Engineer: How does a small helical protein grip a surface where leucines, phenylalanines and prolines lie among charged side chains that prefer to stay in water? That is the problem on our target, sporulation initiation phosphotransferase F.

The target sequence is: MSSSSDKSIIIVDDEIELADLFKEFLKKEGFNAISFTDPIMALEYFRETSGKHSLIITDMRMPDINGIDLAKNIREINNEIKIFLMTAFDAKDLKDHENFKIARIDRIIQKPIRFPDLREMINDAWKK

The 76-residue minibinder starts as: KIFSKRTQKLIAEFRAKLREYLARQKREGKFQKAARGKAARLEIIFLDLAELADDNDDDFKELEYIFDVLVAYMKQ

The two are predicted to dock like this:
């Protein structure tokens, strides 16, 4: 695994306890991590800092904009960043979403999330 | 669901930590409805992960690690 000190992970989840858990888990694993409960704030932060981050992990269901719509907006700014989508939805239902193709989600993570799997997915995404 | 003995023990320990958290919030005069809500959500998170980990040694090691993370989170 490349050093996580050179790259940063953005976590977006409107459930503050989960957002904080993901952030604390990733920090203890050696990654740089910042979390947002407000996807609009996350998007604004990303516009200011897009070259500093290599991965966004977002929840699907959030107030204001959902995770697929957030990913679409991220793609308008940075077409190379990895995007993971956490969902309780059936993957078939996600593919029917109008912005799903444009969002180009790199990984769909089914809830509940196994943290060893999350670490492995992150490491795999960076081995290229 | 019937958890294994090791998982039952860890859940009991986590619940004790939740009780300690709630007692501290009460002593400090914190808003009790908010504290109970946070404790309930933390318990749900931990139980969901415990169900995934019950029959798998590697997942159980991560559950023990997550236990420590959530306990530290409660102290913030």
């Amino acid at each position: 695994m490349s050093s996580s000190s050179d790259k940063s992970i953005i976590i977006v989840d409107d459930e503050i306890e989960l957002a904080d858990l993901f952030k604390e888990f990733l920090k203890k694993e050696g990654f740089n991590a910042i979390s947002f409960t407000d996807p609009i704030m996350a998007l604004e932060y990303f516009r200011e800092t897009s070259g500093k981050h290599s991965l966004i992990i977002t929840d699907m269901r959030m107030p204001d904009i959902n995770g697929i719509d957030l990913a679409k907006n991220i793609r308008e700014i940075n077409n190379e960043i990895k995007i993971f989508l956490m969902t309780a939805f059936d993957a078939k239902d996600l593919k029917d979403h109008e912005n799903f193709k444009i969002a180009r989600i790199d990984r769909i993570i089914q809830k509940p999330i196994r943290f060893p799997d999350l670490r492995e997915m992150i490491n795999d995404a960076w081995k290229k | 669901k019937i958890f294994s003995k090791r998982t039952q023990k860890l859940i009991a320990e986590f619940r004790a930590k939740l009780r300690e958290y709630l007692a501290r919030q009460k002593r400090e005069g914190k808003f009790q409805k908010a504290a109970r809500g946070k404790a309930a959500r933390l318990e749900i998170i931990f139980l969901d992960l415990a169900e995934l980990a019950d029959d798998n040694d590697d997942d159980f090691k991560e559950l023990e690690y997550i236990f420590d993370v959530l306990v530290a989170y409660m102290k913030q």

Analyst: Every structure here, and every verdict on binding, is computed rather than measured. Each candidate is compared with the parent sequence, meaning the best design so far. The starting binder has no reliable placement on the target, so its contacts are unknown.

Engineer: What does D59→N/Y65→R do in the binder's third helix?

Analyst: The model rates it less likely to bind. It removes a negative charge and trades a ring for a positive charge, but neither change can be blamed alone.

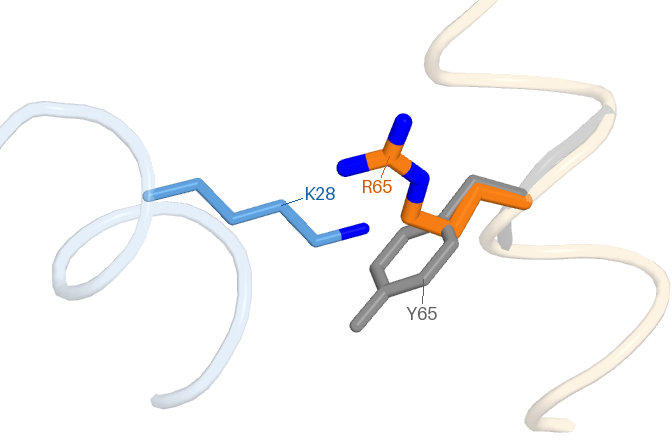
Binder Y65→R near target K28, with the old binder laid onto the new pose, the old side chain gray, the new one orange and target residues blue. These views use one predicted model apiece and draw its polar contacts as dashes; the text counts only contacts that most of the models share.

Engineer: And Q76→K, at the binder's tail?

Analyst: Binding becomes less likely, by the model. The end of the chain gains a positive charge, but no dependable structure shows why that matters.

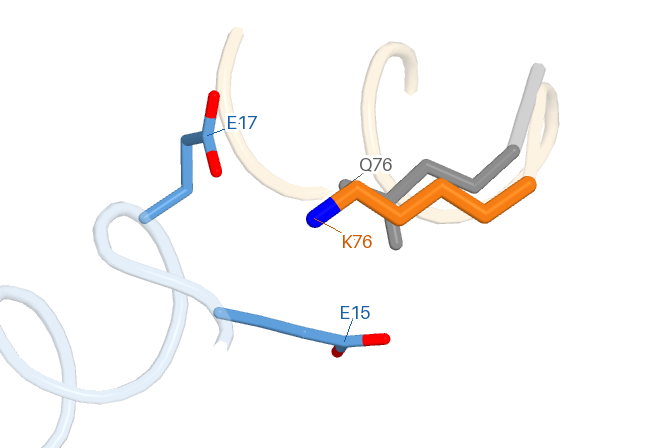
Binder Q76→K, overlaid on the new pose, with target E15 and E17.

Engineer: What about L42→P/D48→E in helix 2?

Analyst: This candidate is predicted less likely to bind. Proline may disrupt the helix, though its effect cannot be separated from that of the longer acid.

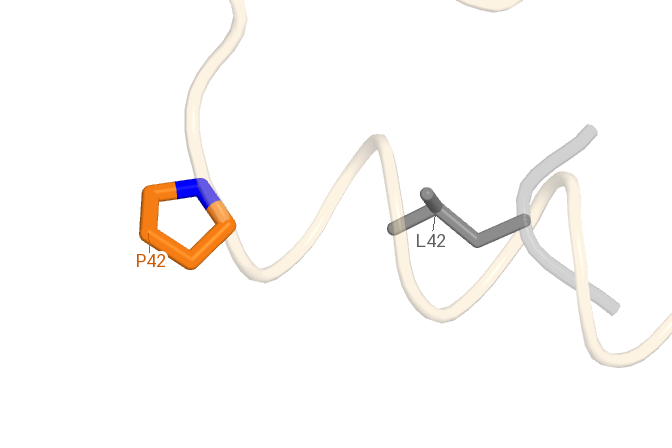
Binder L42→P, overlaid on the new pose, with no target residue near enough to draw.

Engineer: Suppose helix 2 takes K38→L.

Analyst: The model makes binding less likely. A hydrophobic side chain replaces a charged one, but the placement stays uncertain and the cause unknown.

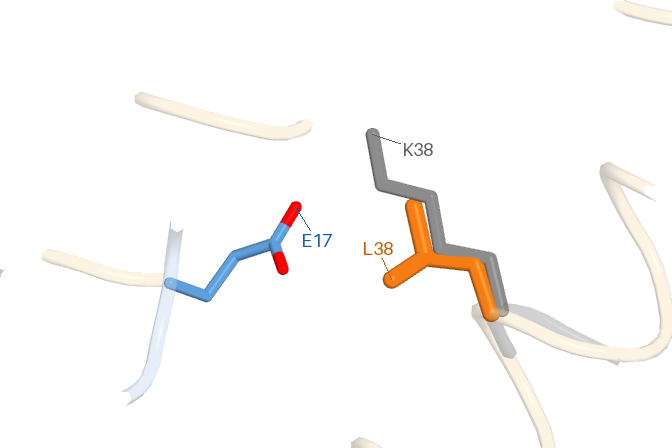
Binder K38→L, overlaid on the new pose, with target E17.

Engineer: How does L52→Y/E62→L fare, across helices 2 and 3?

Analyst: It is less likely to bind, by the model. Adding a ring and replacing an acid with leucine yields no settled interface to interpret.

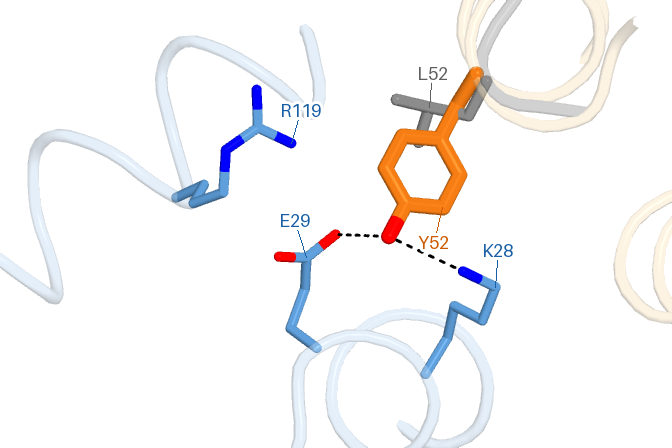
Binder L52→Y, overlaid on the new pose, with target K28, E29 and R119.

Engineer: And D59→F/A72→E, both in helix 3?

Analyst: The computed likelihood of binding falls. The helix gains a ring and has a negative charge relocated, and either could be responsible.

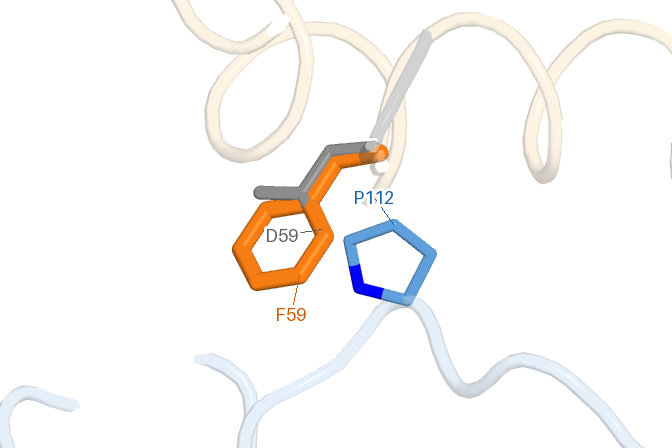
Binder D59→F, overlaid on the new pose, with target P112.

Engineer: What does L52→M do alone?

Analyst: It leaves the design less likely to bind in the prediction. Methionine is also hydrophobic, so leucine's branched shape may matter, though no contacts confirm this.

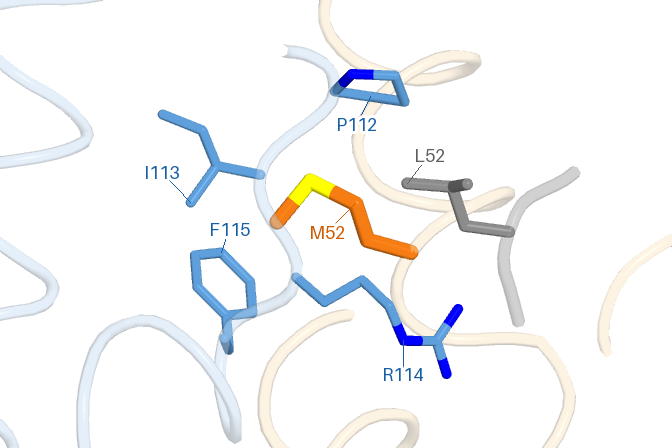
Binder L52→M with target P112, I113, R114 and F115.

Engineer: I45→W puts a large ring on helix 2. What follows?

Analyst: Binding is about as likely as before, by the model. The extra bulk does not settle the binder into place, and isoleucine stays.

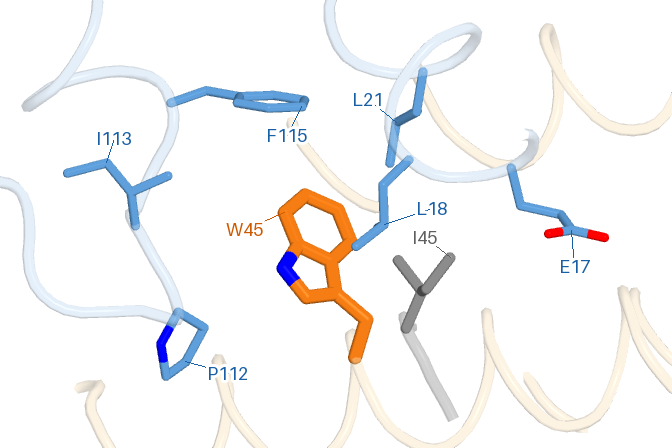
Binder I45→W with target E17, L18, L21, P112, I113 and F115.

Engineer: What of R41→S/D68→L, removing a charge each from helices 2 and 3?

Analyst: The predicted chance of binding is essentially unchanged, so neither is kept. The docking remains unresolved, and opposing effects could be cancelling.

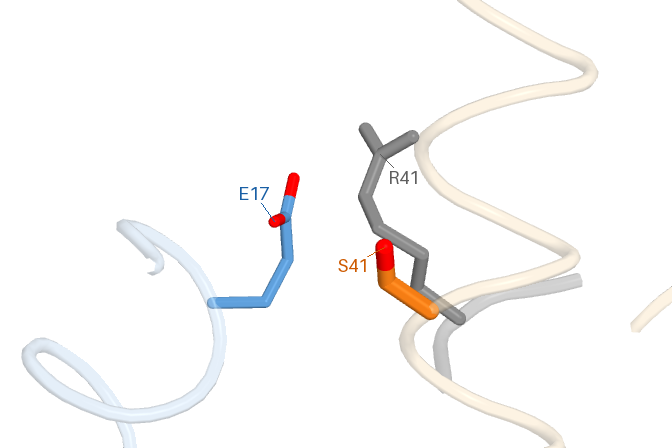
Binder R41→S with target E17.

Engineer: And L52→D, an acid in helix 2?

Analyst: The model finds it less likely to bind. Aspartate is short, charged and poor at forming helices. Together with the methionine result, this suggests a preference for leucine.

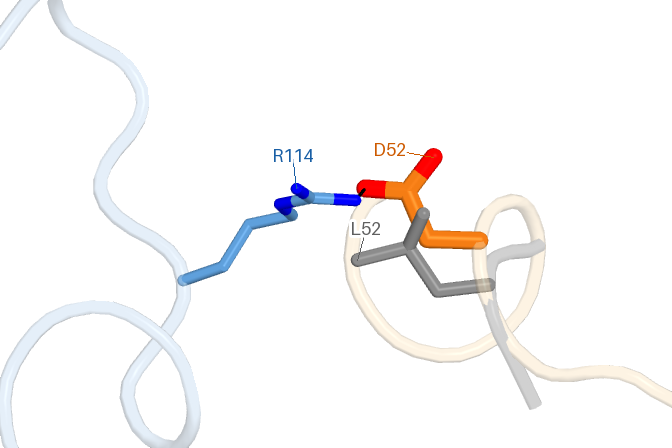
Binder L52→D, overlaid on the new pose, with target R114.

Engineer: What happens with L49→Y, one helical turn earlier?

Analyst: This candidate is far more likely to bind, by the model, and becomes the parent sequence. The binder now has a defined position, with its Y49 against target P112 and F115 and hydrogen-bonded to the backbone of target I113. Tyrosine probably anchors it by combining a broad ring with a directional bond that leucine's side chain cannot make.

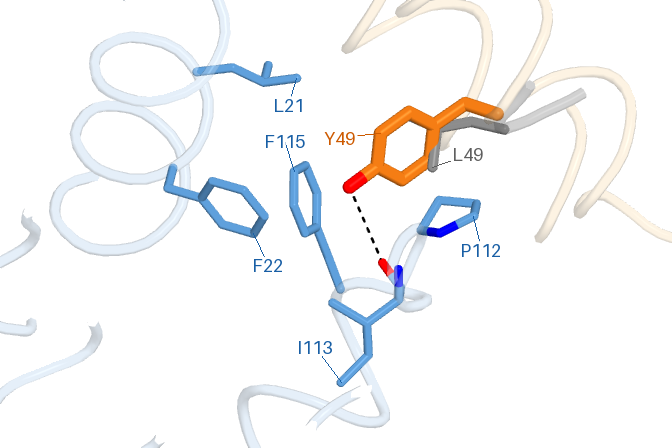
Binder L49→Y with target L21, F22, P112, I113 and F115.

Engineer: On that parent sequence, what does Y65→L do?

Analyst: Binder Y65, in helix 3, rests against target F25, K28 and F115 and hydrogen-bonds to the backbone of E24 and F25. With leucine, the model rates binding far less likely. L65 reaches only target K28, and target R114 loses a hydrogen bond to the binder's L52 backbone and a salt bridge to its D54. Leucine seems too small to span this aromatic patch.

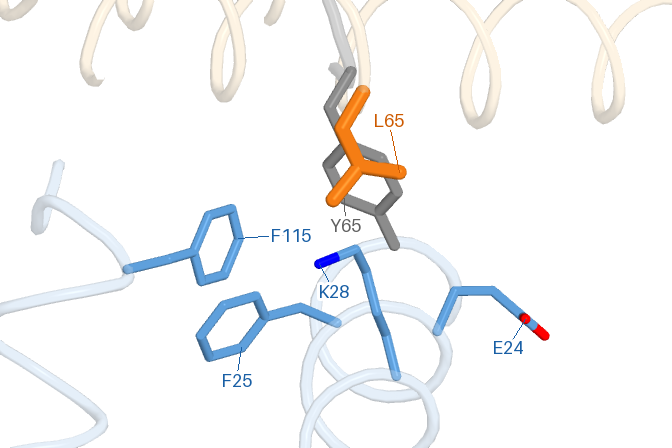
Binder Y65→L with target E24, F25, K28 and F115.

Engineer: And I45→R in helix 2?

Analyst: Binder I45 lies against target E17 and L18. Arginine makes the design far less likely to bind in the prediction, and the defined placement disappears. Despite the nearby acid, this spot probably cannot accommodate a charge pressed against the target's leucine.

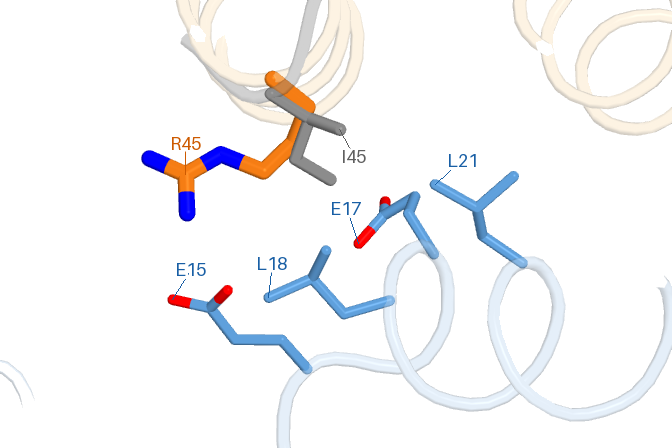
Binder I45→R with target E15, E17, L18 and L21.

Engineer: How about I44→R/Y65→W?

Analyst: Binder I44, in helix 2, has no consistent partner, while Y65 holds the patch around target F25. The pair is more likely to bind, by the model, and both changes carry forward. R44 forms a salt bridge with target E15, W65 covers target L21, E24, F25, K28 and F115, and binder Y49 now reaches L21 too.

Tyrosine 65's hydrogen bonds go, as do the same links to target R114 that were lost with leucine, so these appear dispensable. Broader ring coverage may compensate, but the credit cannot be divided between the two changes.

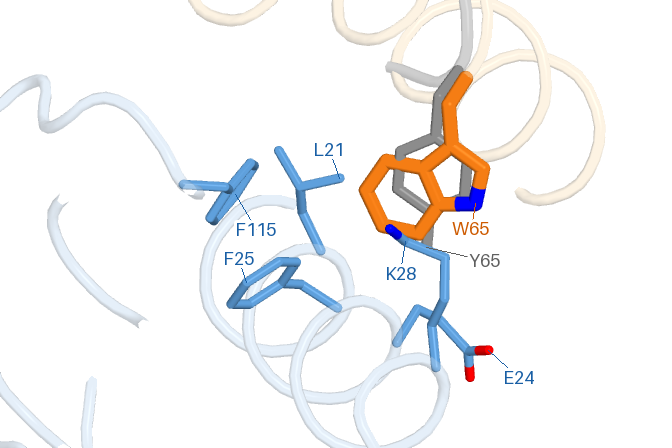
Binder Y65→W with target L21, E24, F25, K28 and F115.

Engineer: What does L42→I do in helix 2?

Analyst: Binder L42 touches target E17. The modelled likelihood of binding holds steady, and leucine stays. Isoleucine meets the same glutamate, suggesting either shape serves, although binder Y49 loses touch with target L21.

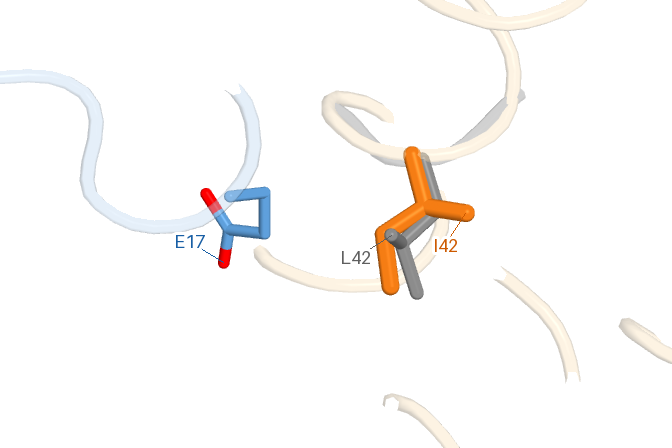
Binder L42→I with target E17.

Engineer: And the neighbouring pair R44→L/I45→V?

Analyst: Binder R44 pairs with target E15, and I45 sits on target E17 and L18. By the model, this candidate is less likely to bind. L44 finds no lasting partner, V45 only grazes target L18 and L21, and binder R41 leaves target E15. The lost salt bridge, the thinner packing or both could explain it.

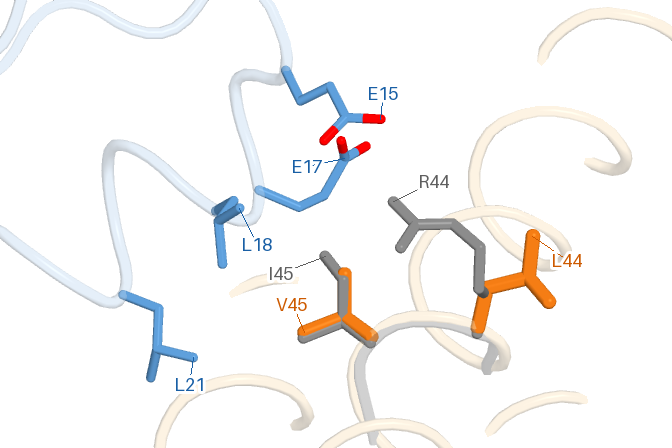
Binder R44→L/I45→V with target E15, E17, L18 and L21.

Engineer: I66→L moves a side-chain branch in helix 3. What is the effect?

Analyst: Binder I66 contacts target L21 and F115. The change makes binding less likely in the model. L66 keeps L21 but loses F115, while binder Y49 parts from target L21 and binder Y73 gains a hydrogen bond to target D20. Leucine's shape may unsettle the packing, though these shifts do not establish a cause.

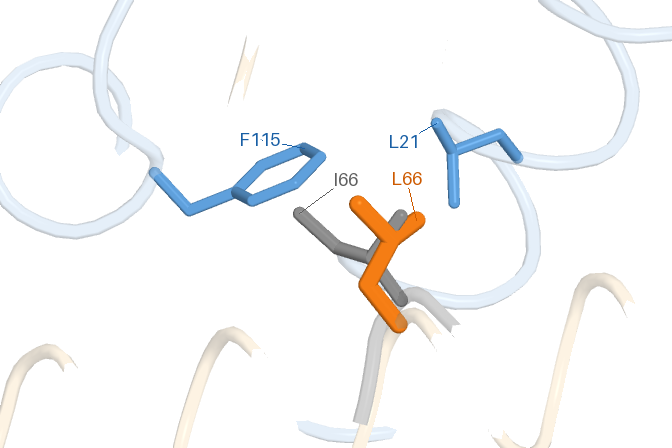
Binder I66→L with target L21 and F115.

Engineer: What about Y73→M, near the end of helix 3?

Analyst: Binder Y73 leans on target I16, E17 and D20. With methionine the design is predicted more likely to bind, and it becomes the parent sequence. M73 keeps target E17 and D20 and exchanges I16 for L21. Its flexible, nonpolar chain probably fits better into the cluster around that leucine.

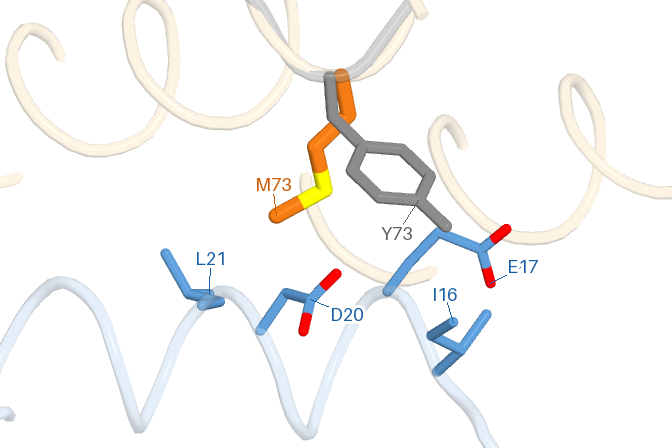
Binder Y73→M with target I16, E17, D20 and L21.

Engineer: And I66→V, shortening the residue that meets target L21 and F115?

Analyst: It is about equally likely to bind, by the model, so isoleucine stays. V66 touches only target L21, so losing F115 is unlikely by itself to explain the leucine result. Branching close to the backbone, shared by valine and isoleucine, may matter more, although the two candidates have different parent sequences.

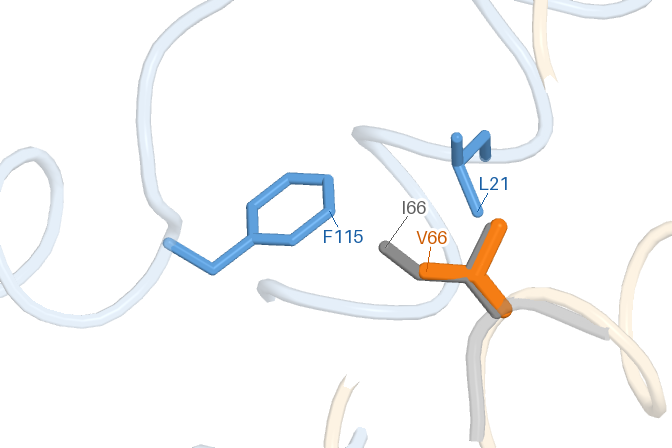
Binder I66→V with target L21 and F115.

Engineer: Which design ranks highest overall?

Analyst: The one carrying I44→R/L49→Y/Y65→W/Y73→M. By the model, it is far more likely to bind than the start, and its interface is confidently predicted.

Its sequence is: KIFSKRTQKLIAEFRAKLREYLARQKREGKFQKAARGKAARLERIFLDYAELADDNDDDFKELEWIFDVLVAMMKQ

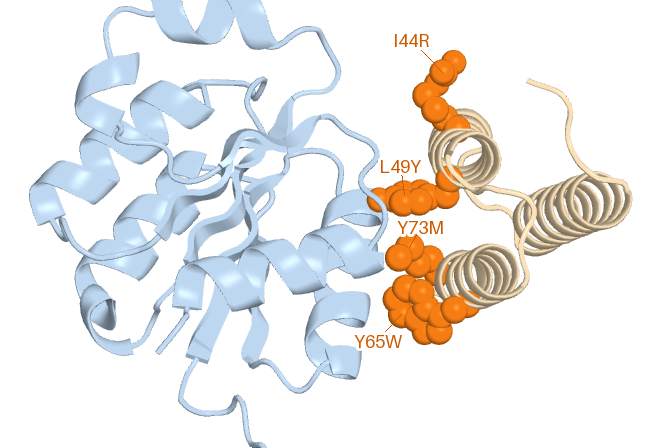
The whole final complex, with the target pale blue, the binder pale orange and side chains that differ from the start as orange spheres.

Engineer: So what does this target want from a binder?

Analyst: The predictions favor two aromatic anchors on neighbouring helices. One is tyrosine at binder position 49, lying on target P112 and F115 and bonding to the I113 backbone. The other is a large ring at binder position 65, spread over target F25, K28 and F115. Around them they favor nonpolar binder residues: isoleucine at 45 against target L18, leucine at 52 along target P112 to R114, and, around target L21, isoleucine or valine at 66 and methionine at 73.

Charges appear to suit the rim, where binder R41 pairs with target E17 and binder D59 with target R114. Binder R44 is less certain, since its bridge to target E15 is not among the final contacts. In the binder, the predictions argue against arginine at 45, leucine at 65 or 66, replacing L52 and, more tentatively, proline within helix 2.